How does a small protein hold on to a surface that is part grease, part bare backbone and part positive charge? This site, on an AAA domain-containing protein from Sinosporangium album, offers leucine-rich helices, the edge of a β-strand and several arginines, each with its own chemical demands. All structures and binding outcomes here are computational estimates, and none has been measured.

The target sequence: MLPSVRTFIFIAGAPGVGKSTTAQLLRDRLDSPLFEFGWIPEFRNTGTRLTTYREDEALAFENLALVAKNYARHGFKNIIITDLEDKRIGELAEVYADYDYALFTLRMKDQGLLRRVC

The starting minibinder, 72 residues long: SFLEISDGTDENEVIIYELMYQNLEKDIDEFLEKVKEKIDDLSEEEKDEEMKILKEKLLEMNQPQVDYEIVN

This is the structural model for those sequences.
């Protein structure tokens, strides 16, 4: 089966669902770039910084988008992005407005649903 | 119609599901080996049967699901 081709692939889901592991395996299967939000470094001395967590996260999200879009400009496809904060999932259509993408939301089955069907 | 192969489907969803399932099965196998190691009052054959039953239940309870949205 040939994989579909998008510019970006976003992988979302609750903590503990295996987002990072799945994203890494998908990268290896597709031979494509992977960016995890937690990989974005802080370039300042953290002991002297005067910014809040919210400001730091916002800057890192912006930096991630710049770097990932730079890969797109260099012809990479199926650029995988994961580990975004939940609020950023709702911003993807605006932030990545000029790009095609697929958003995959990973979850595990709810056992309560099985009991209702049975 | 081509609903199974239309732009409303993404082949990477199938790949992602397969990868999630493989990882789940590996995690369950590793967990059950630890559980089996701690059981003192069953034969190896009885332990193997109990682990098989538990594995089937754990796989059923934790089936991966993948929702997706495509933006062109």
């Amino acid at each position: 089966m040939l994989p579909s081709v998008r510019t970006f692939i976003f992988i979302a889901g609750a903590p503990g669902v295996g987002k990072s592991t799945t994203a890494q395996l998908l990268r290896d299967r597709l031979d494509s770039p992977l960016f995890e939000f937690g990989w974005i470094p802080e370039f300042r001395n953290t002991g002297t910084r005067l910014t809040t967590y919210r400001e730091d996260e916002a800057l890192a999200f912006e930096n991630l988008a710049l770097v990932a879009k730079n890969y797109a400009r260099h012809g990479f496809k199926n650029i995988i992005i994961t580990d975004l904060e939940d609020k950023r999932i709702g911003e993807l259509a605006e932030v990545y407005a000029d790009y095609d993408y697929a958003l995959f939301t990973l979850r595990m089955k709810d056992q309560g649903l099985l009991r209702r069907v049975c | 119609s081509f609903l199974e192969i239309s732009d409303g489907t993404d082949e990477n969803e199938v790949i992602i599901y397969e990868l999630m399932y493989q990882n789940l099965e590996k995690d369950i196998d590793e967990f059950l080996e630890k559980v089996k190691e701690k059981i003192d009052d069953l034969s190896e054959e009885e332990k193997d049967e109990e682990m098989k039953i538990l594995k089937e239940k754990l796989l059923e309870m934790n089936q991966p699901q993948v929702d997706y949205e495509i933006v062109n």

The binder lays its first helix across the target's L25, L26 and F104, and pairs its final strand with the target's strand from Y101 to R107. Each mutant changes the binder and is compared with the current lead, initially this starting design.

## Mutant 1: N62D

N62, in the binder's second helix, only grazes target M108 and K109. Predicted affinity after N62D stands about level with that of the current lead, so the mutation is not kept. Aspartate rests against target M108 and G112, but trading one small polar group for another seems to add little.

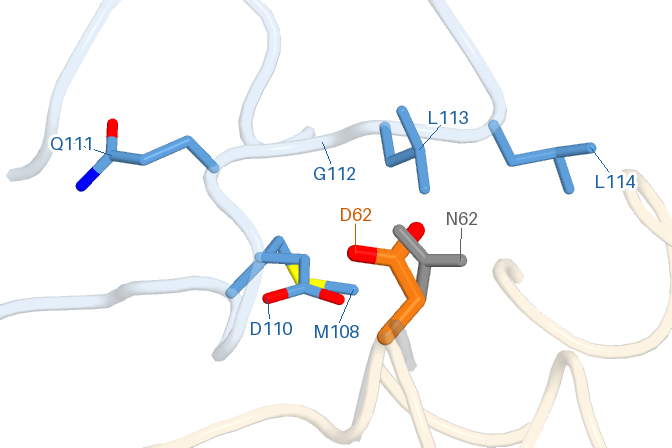
N62D near target M108, G112 and L113, with the old side chain gray, the new one orange and target residues blue. The close-ups each come from a single predicted structure, whose polar contacts are dashed; the discussion ignores those that don't recur across predictions.

## Mutant 2: E69K

Binder E69 pairs with target L103 through backbone hydrogen bonding. The way I read the prediction, E69K is a non-event for binding, and the lead is unchanged. Lysine preserves the pairing. Reversing the charge probably matters little because the contact belongs to the main chain.

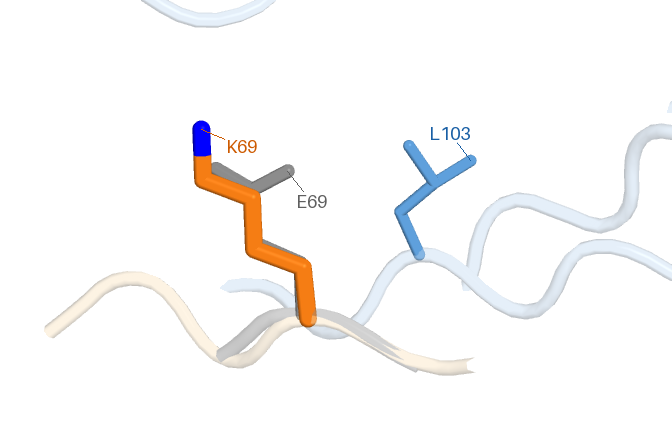
E69K beside target L103.

## Mutant 3: I16M + P64I

I16, in the first helix, sits against target L26 and F104, while P64, at the start of the binder's strand, brushes target R107 and M108. Introducing I16M + P64I sharply lowers predicted affinity, and both are discarded. The mutant has no reliable modelled placement. Flexible methionine may fit poorly, or losing proline may loosen the strand's entry, but the pair cannot be separated.

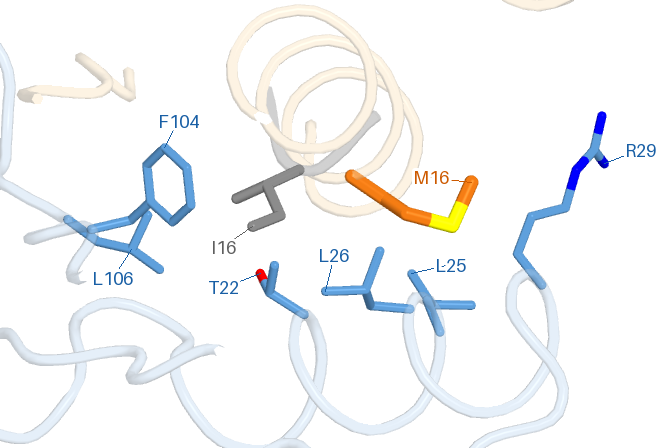
I16M with target L26, F104 and L106.

## Mutant 4: I16L + Y68F

Binder I16 touches target L26 and F104, and Y68, on the strand, also leans on F104. For this binder, I16L + Y68F is predicted to hinder binding, so neither stays. Leucine keeps the same partners, and phenylalanine adds target A102. The contacts don't explain the loss, which could reflect altered branching or the missing hydroxyl.

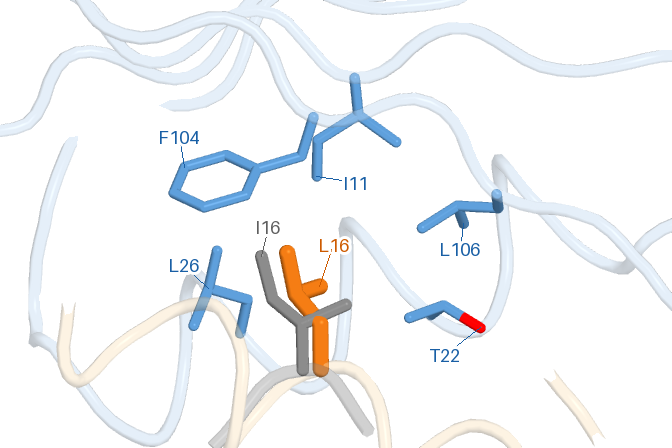
I16L among target T22, L26, F104 and L106.

## Mutant 5: E69Y

Binder E69 meets target L103 backbone to backbone. Computed affinity after E69Y is roughly level with that of the current lead, which stays in place. The pairing survives, and binder E11 gains a hydrogen bond to target S4. Like lysine, the aromatic ring finds no new partner, suggesting that this side chain contributes little.

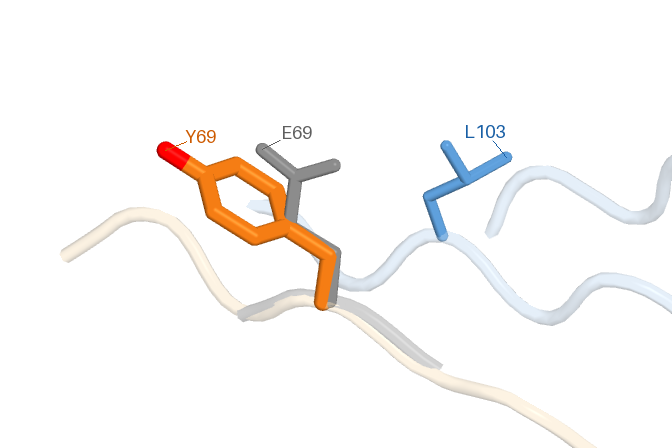
E69Y next to target L103.

## Mutant 6: E69W + V71I

Binder E69 and V71 pair with the backbones of target L103 and Y101, and V71 also nestles against Y101. As I see it, E69W + V71I is a predicted loss for binding, and the pair is dropped. Those contacts all persist, leaving the cause unclear. Since position 69 accepts tyrosine, I suspect the larger isoleucine, though tryptophan's bulk could also be responsible.

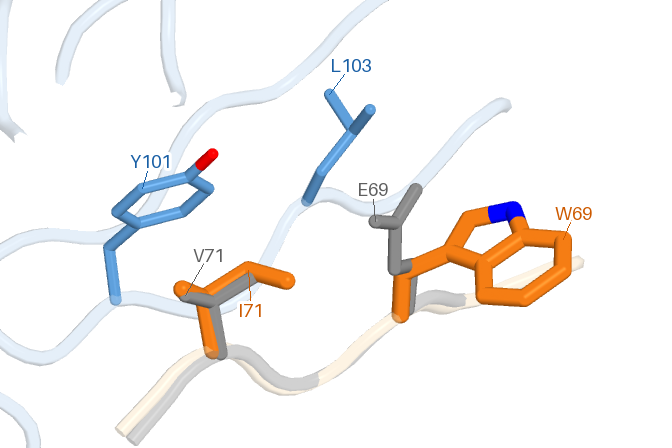
V71I and E69W alongside target Y101 and L103.

## Mutant 7: I16T

Binder I16 bridges target L26 and F104. Introducing I16T lowers the modelled affinity, so isoleucine stays. Threonine retains F104 but loses L26, and new contacts from binder N12 and M20 do not compensate. Threonine is branched like isoleucine but smaller and more polar, which likely suits this oily patch poorly.

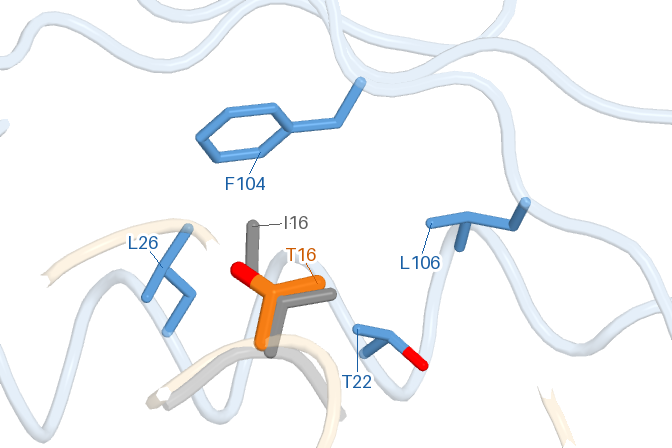
I16T with target L26, F104 and L106.

## Mutant 8: L19F

L19, in the binder's first helix, lies against target L25 and L26. Here L19F is expected to hinder binding, and it is set aside. Phenylalanine keeps both leucines and reaches target R29, so no contact is missing to explain the result. A rigid ring may simply fit between the helices less comfortably than leucine.

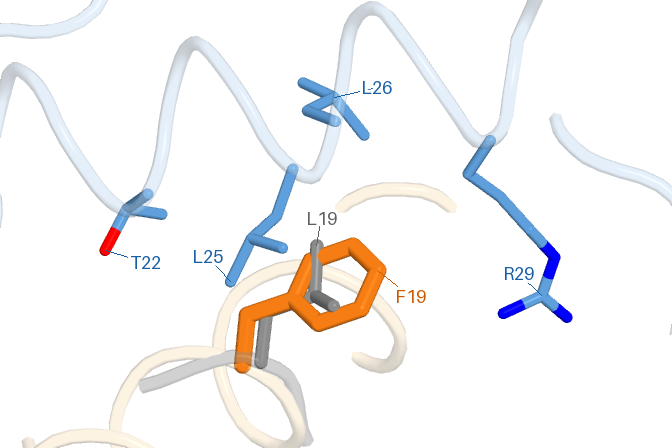
L19F beside target L25, L26 and R29.

## Mutant 9: N12Q + Q63E

Binder N12 hydrogen-bonds to the backbone of target S4 and touches F104. Q63, in the loop before the strand, bonds backbone to backbone with target K109. Predicted affinity after N12Q + Q63E stands above that of the current lead, and this mutant takes over.

Q12 keeps the old contacts, reaches target I9 and adds hydrogen bonds to target R6 and N78. E63 retains the backbone link. Glutamine's extra methylene plausibly brings its amide within range of new partners, although a negative charge near K109 could help too, and neither mutation is tested alone.

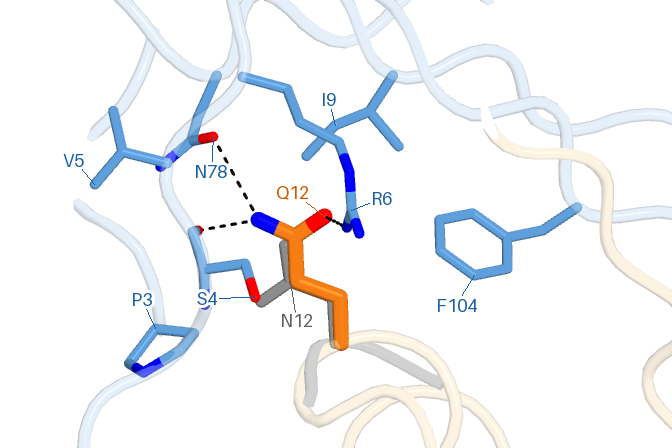
N12Q surrounded by target S4, R6, I9, N78 and F104.

## Mutant 10: E11A + P64R

Binder E11 rests on M1 and P3 at the target's N-terminus, and P64 lightly touches target R107 and M108. To my eye, E11A + P64R is a large predicted loss for binding, and neither is kept. No trustworthy bound arrangement emerges. Alanine offers less surface, while arginine removes proline's constraint and may repel target R107. Either could be the cause.

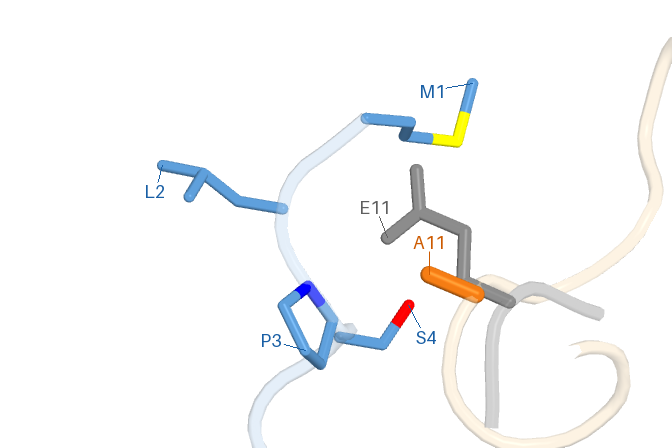
E11A near target M1, L2, P3 and S4.

## Mutant 11: E13Q + M61Y

Binder E13 touches target F104. M61, in the second helix, touches target L113 and shares a backbone hydrogen bond with target D110. Introducing E13Q + M61Y raises predicted affinity, making this the current lead. Both positions keep their partners, so the contacts leave the gain unexplained. A neutral amide may be easier to bury beside F104, or tyrosine may cover L113 better.

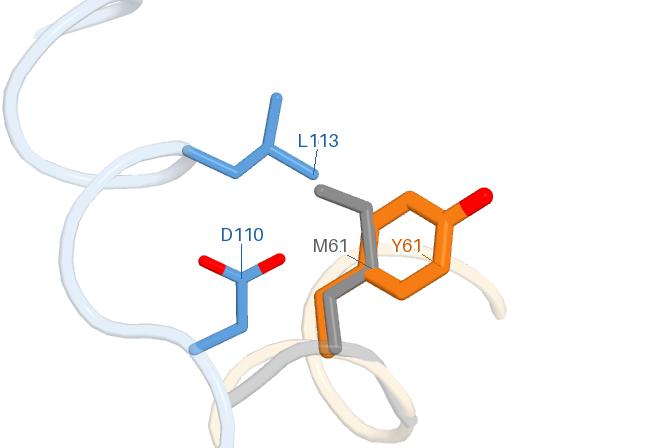
M61Y with target D110 and L113.

## Mutant 12: E60Q + V66A

Binder E60 skims target K109, while V66, on the strand, sits against target F104 and L106. In the model, E60Q + V66A severely hinders binding, and both are dropped. Q60 remains marginal, but A66 loses F104 and only brushes target T105 and L106. Valine is the likelier loss, since it supplies hydrophobic surface and favors strand geometry, though the charge removed at 60 may contribute.

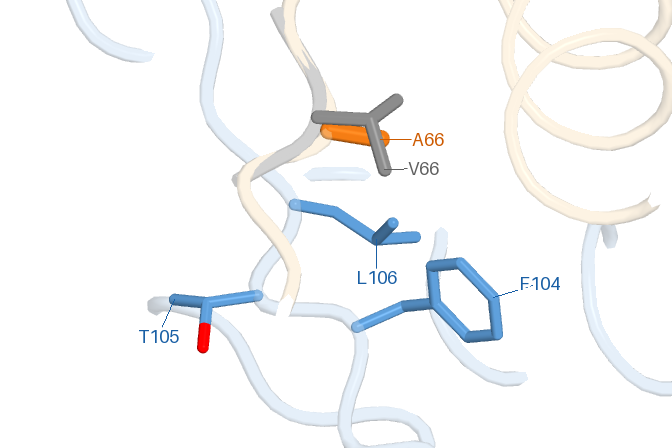
V66A opposite target F104, T105 and L106.

## Mutant 13: I15K

In the current lead, binder I15 makes only glancing contact with target L26 and R29. Computed affinity after I15K falls far below the lead's, so isoleucine remains. Lysine puts a positive charge close to R29, and repulsion is the likely explanation. Even a lightly engaged position has to suit the charges around it.

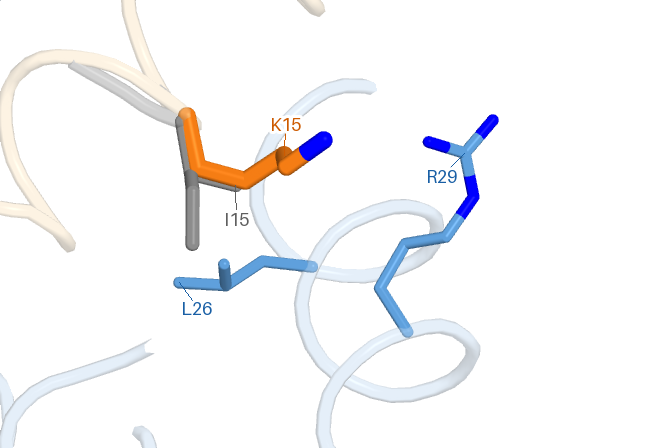
I15K beside target L26 and R29.

## Mutant 14: Y61L + V66A

Binder Y61 touches target L113 and bonds to the backbone of D110, while V66 contacts target F104 and L106. I read Y61L + V66A as a heavy loss for predicted binding, and the lead stands. L61 gives up both interactions, and A66 again loses F104. Two steep drops sharing V66A point toward valine's importance, though each includes another mutation.

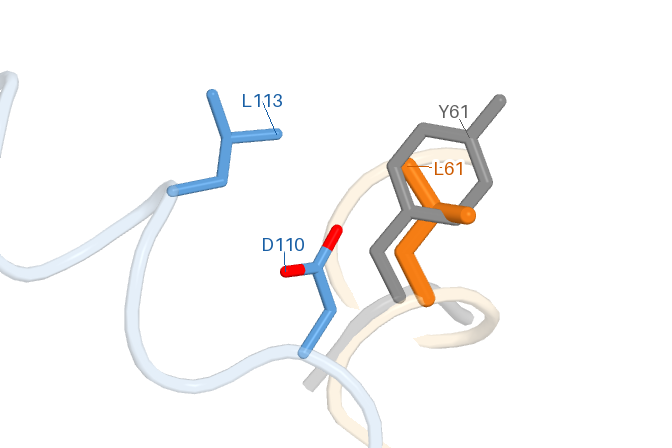
Y61L with target D110 and L113.

## Mutant 15: Q12L + Y61M

Binder Q12 hydrogen-bonds to target S4, R6 and N78, and Y61 engages target D110 and L113. Introducing Q12L + Y61M lowers the expected affinity, so neither is adopted. Methionine keeps tyrosine's contacts. Leucine touches target P3, L30 and F104 but cannot make the amide's hydrogen bonds, and binder D10 loses its salt bridge to target R6. Those polar losses are a plausible cause, though reverting position 61 may also cost something.

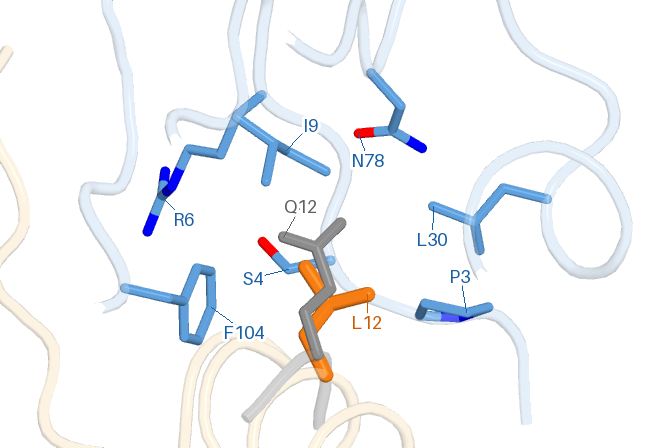
Q12L among target P3, S4, R6, L30, N78 and F104.

## Mutant 16: E60Y + V66I

Binder E60 is just within reach of target K109, and V66 lies against target F104 and L106. For this binder, E60Y + V66I hinders modelled binding and is not carried forward. Y60 gains a hydrogen bond to K109 and I66 keeps valine's partners, so the contacts offer no explanation. Isoleucine may crowd the site, or glutamate's charge may be missed.

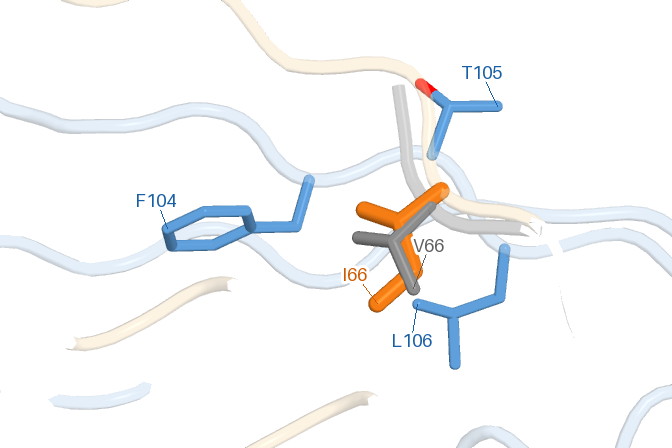
V66I against target F104, T105 and L106.

## Mutant 17: P64N + E69G

Binder P64 now rests on target M108, and E69 pairs with target L103. Predicted affinity after P64N + E69G stands far below that of the current lead, and the pair is discarded. The model cannot place this binder with confidence. Glycine may fray the strand, but every mutant that replaces P64 has also lost its reliable placement. Proline's rigidity looks important, although it is never changed alone.

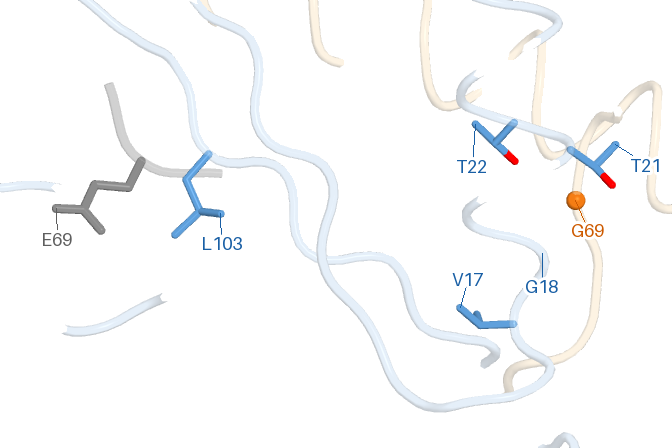
E69G, laid onto the earlier design's pose, with target V17, T21, T22 and L103.

## Mutant 18: N62I

In the current lead, binder N62 touches target L114. The way I see it, N62I is a predicted gain for binding, and it becomes the current lead. Isoleucine settles against target M108, L113 and L114, and its backbone hydrogen-bonds with that of target K109. This nonpolar cluster probably rewards a hydrocarbon side chain, which would also explain why aspartate offered no benefit earlier.

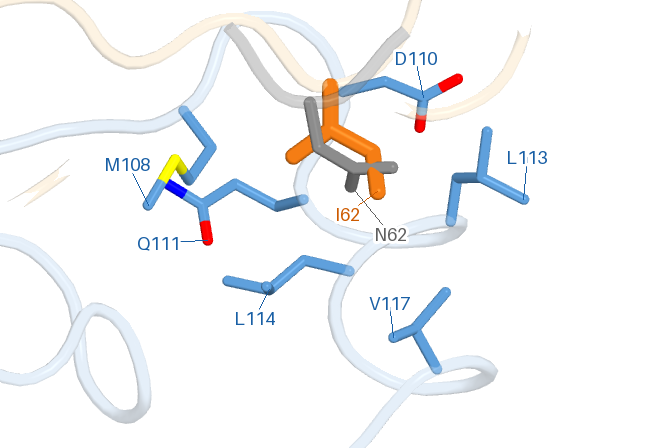
N62I among target M108, L113, L114 and V117.

## Mutant 19: L19I + Q65E

Binder L19 contacts target L25 and L26. Q65 hydrogen-bonds to target R107 through both backbone and side chain, and touches K109. Introducing L19I + Q65E lowers predicted affinity, so the lead is unchanged. I19 adds target T22, but E65 loses the side-chain hydrogen bond and the K109 contact, forming no salt bridge despite its charge. Binder contacts with target M108, V117 and C118 also slip. Either mutation could be disturbing the fit.

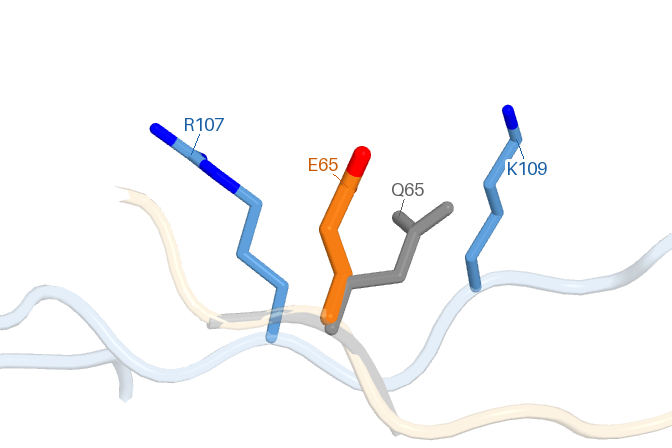
Q65E beside target R107 and K109.

## What this target wants

The best design overall is mutant 18, which carries N12Q + E13Q + M61Y + N62I + Q63E. It has a confidently modelled interface and is predicted to bind far better than the start.

Its sequence: SFLEISDGTDEQQVIIYELMYQNLEKDIDEFLEKVKEKIDDLSEEEKDEEMKILKEKLLEYIEPQVDYEIVN

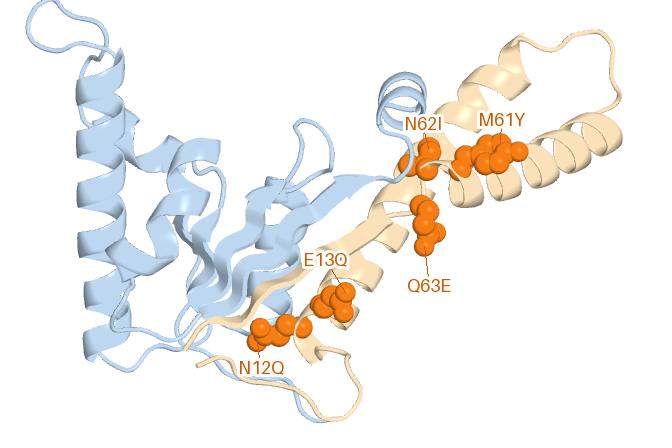
The final complex, with the target pale blue, the binder pale orange and the side chains that differ from the start as orange spheres.

On the binder's first helix, the predictions favor aliphatic side chains against the target's L25, L26 and F104, specifically isoleucine at 16 and leucine at 19. Position 12 appears to want an amide long enough to reach target S4, R6 and N78, with binder D10 supplying a salt bridge to R6. On the second helix, they favor isoleucine at 62 for target M108, L113 and L114, with Y61 covering L113. Q13, Y61 and E63 all arrived in pairs, so their individual worth is uncertain.

Along the binder's strand, backbone pairing at 65, 67, 69 and 71 carries the interface, with Q65 and D67 also engaging target R107. Paired mutations suggest keeping proline at 64 and valine at 66, while 69 tolerates lysine or tyrosine.

The predictions argue against positive charge at 15 near target R29, a small polar residue at 16 and an aromatic ring at 19. More tentatively, they discourage shrinking V66, replacing P64 or trading the hydrogen bonds of Q12 for hydrophobic contact.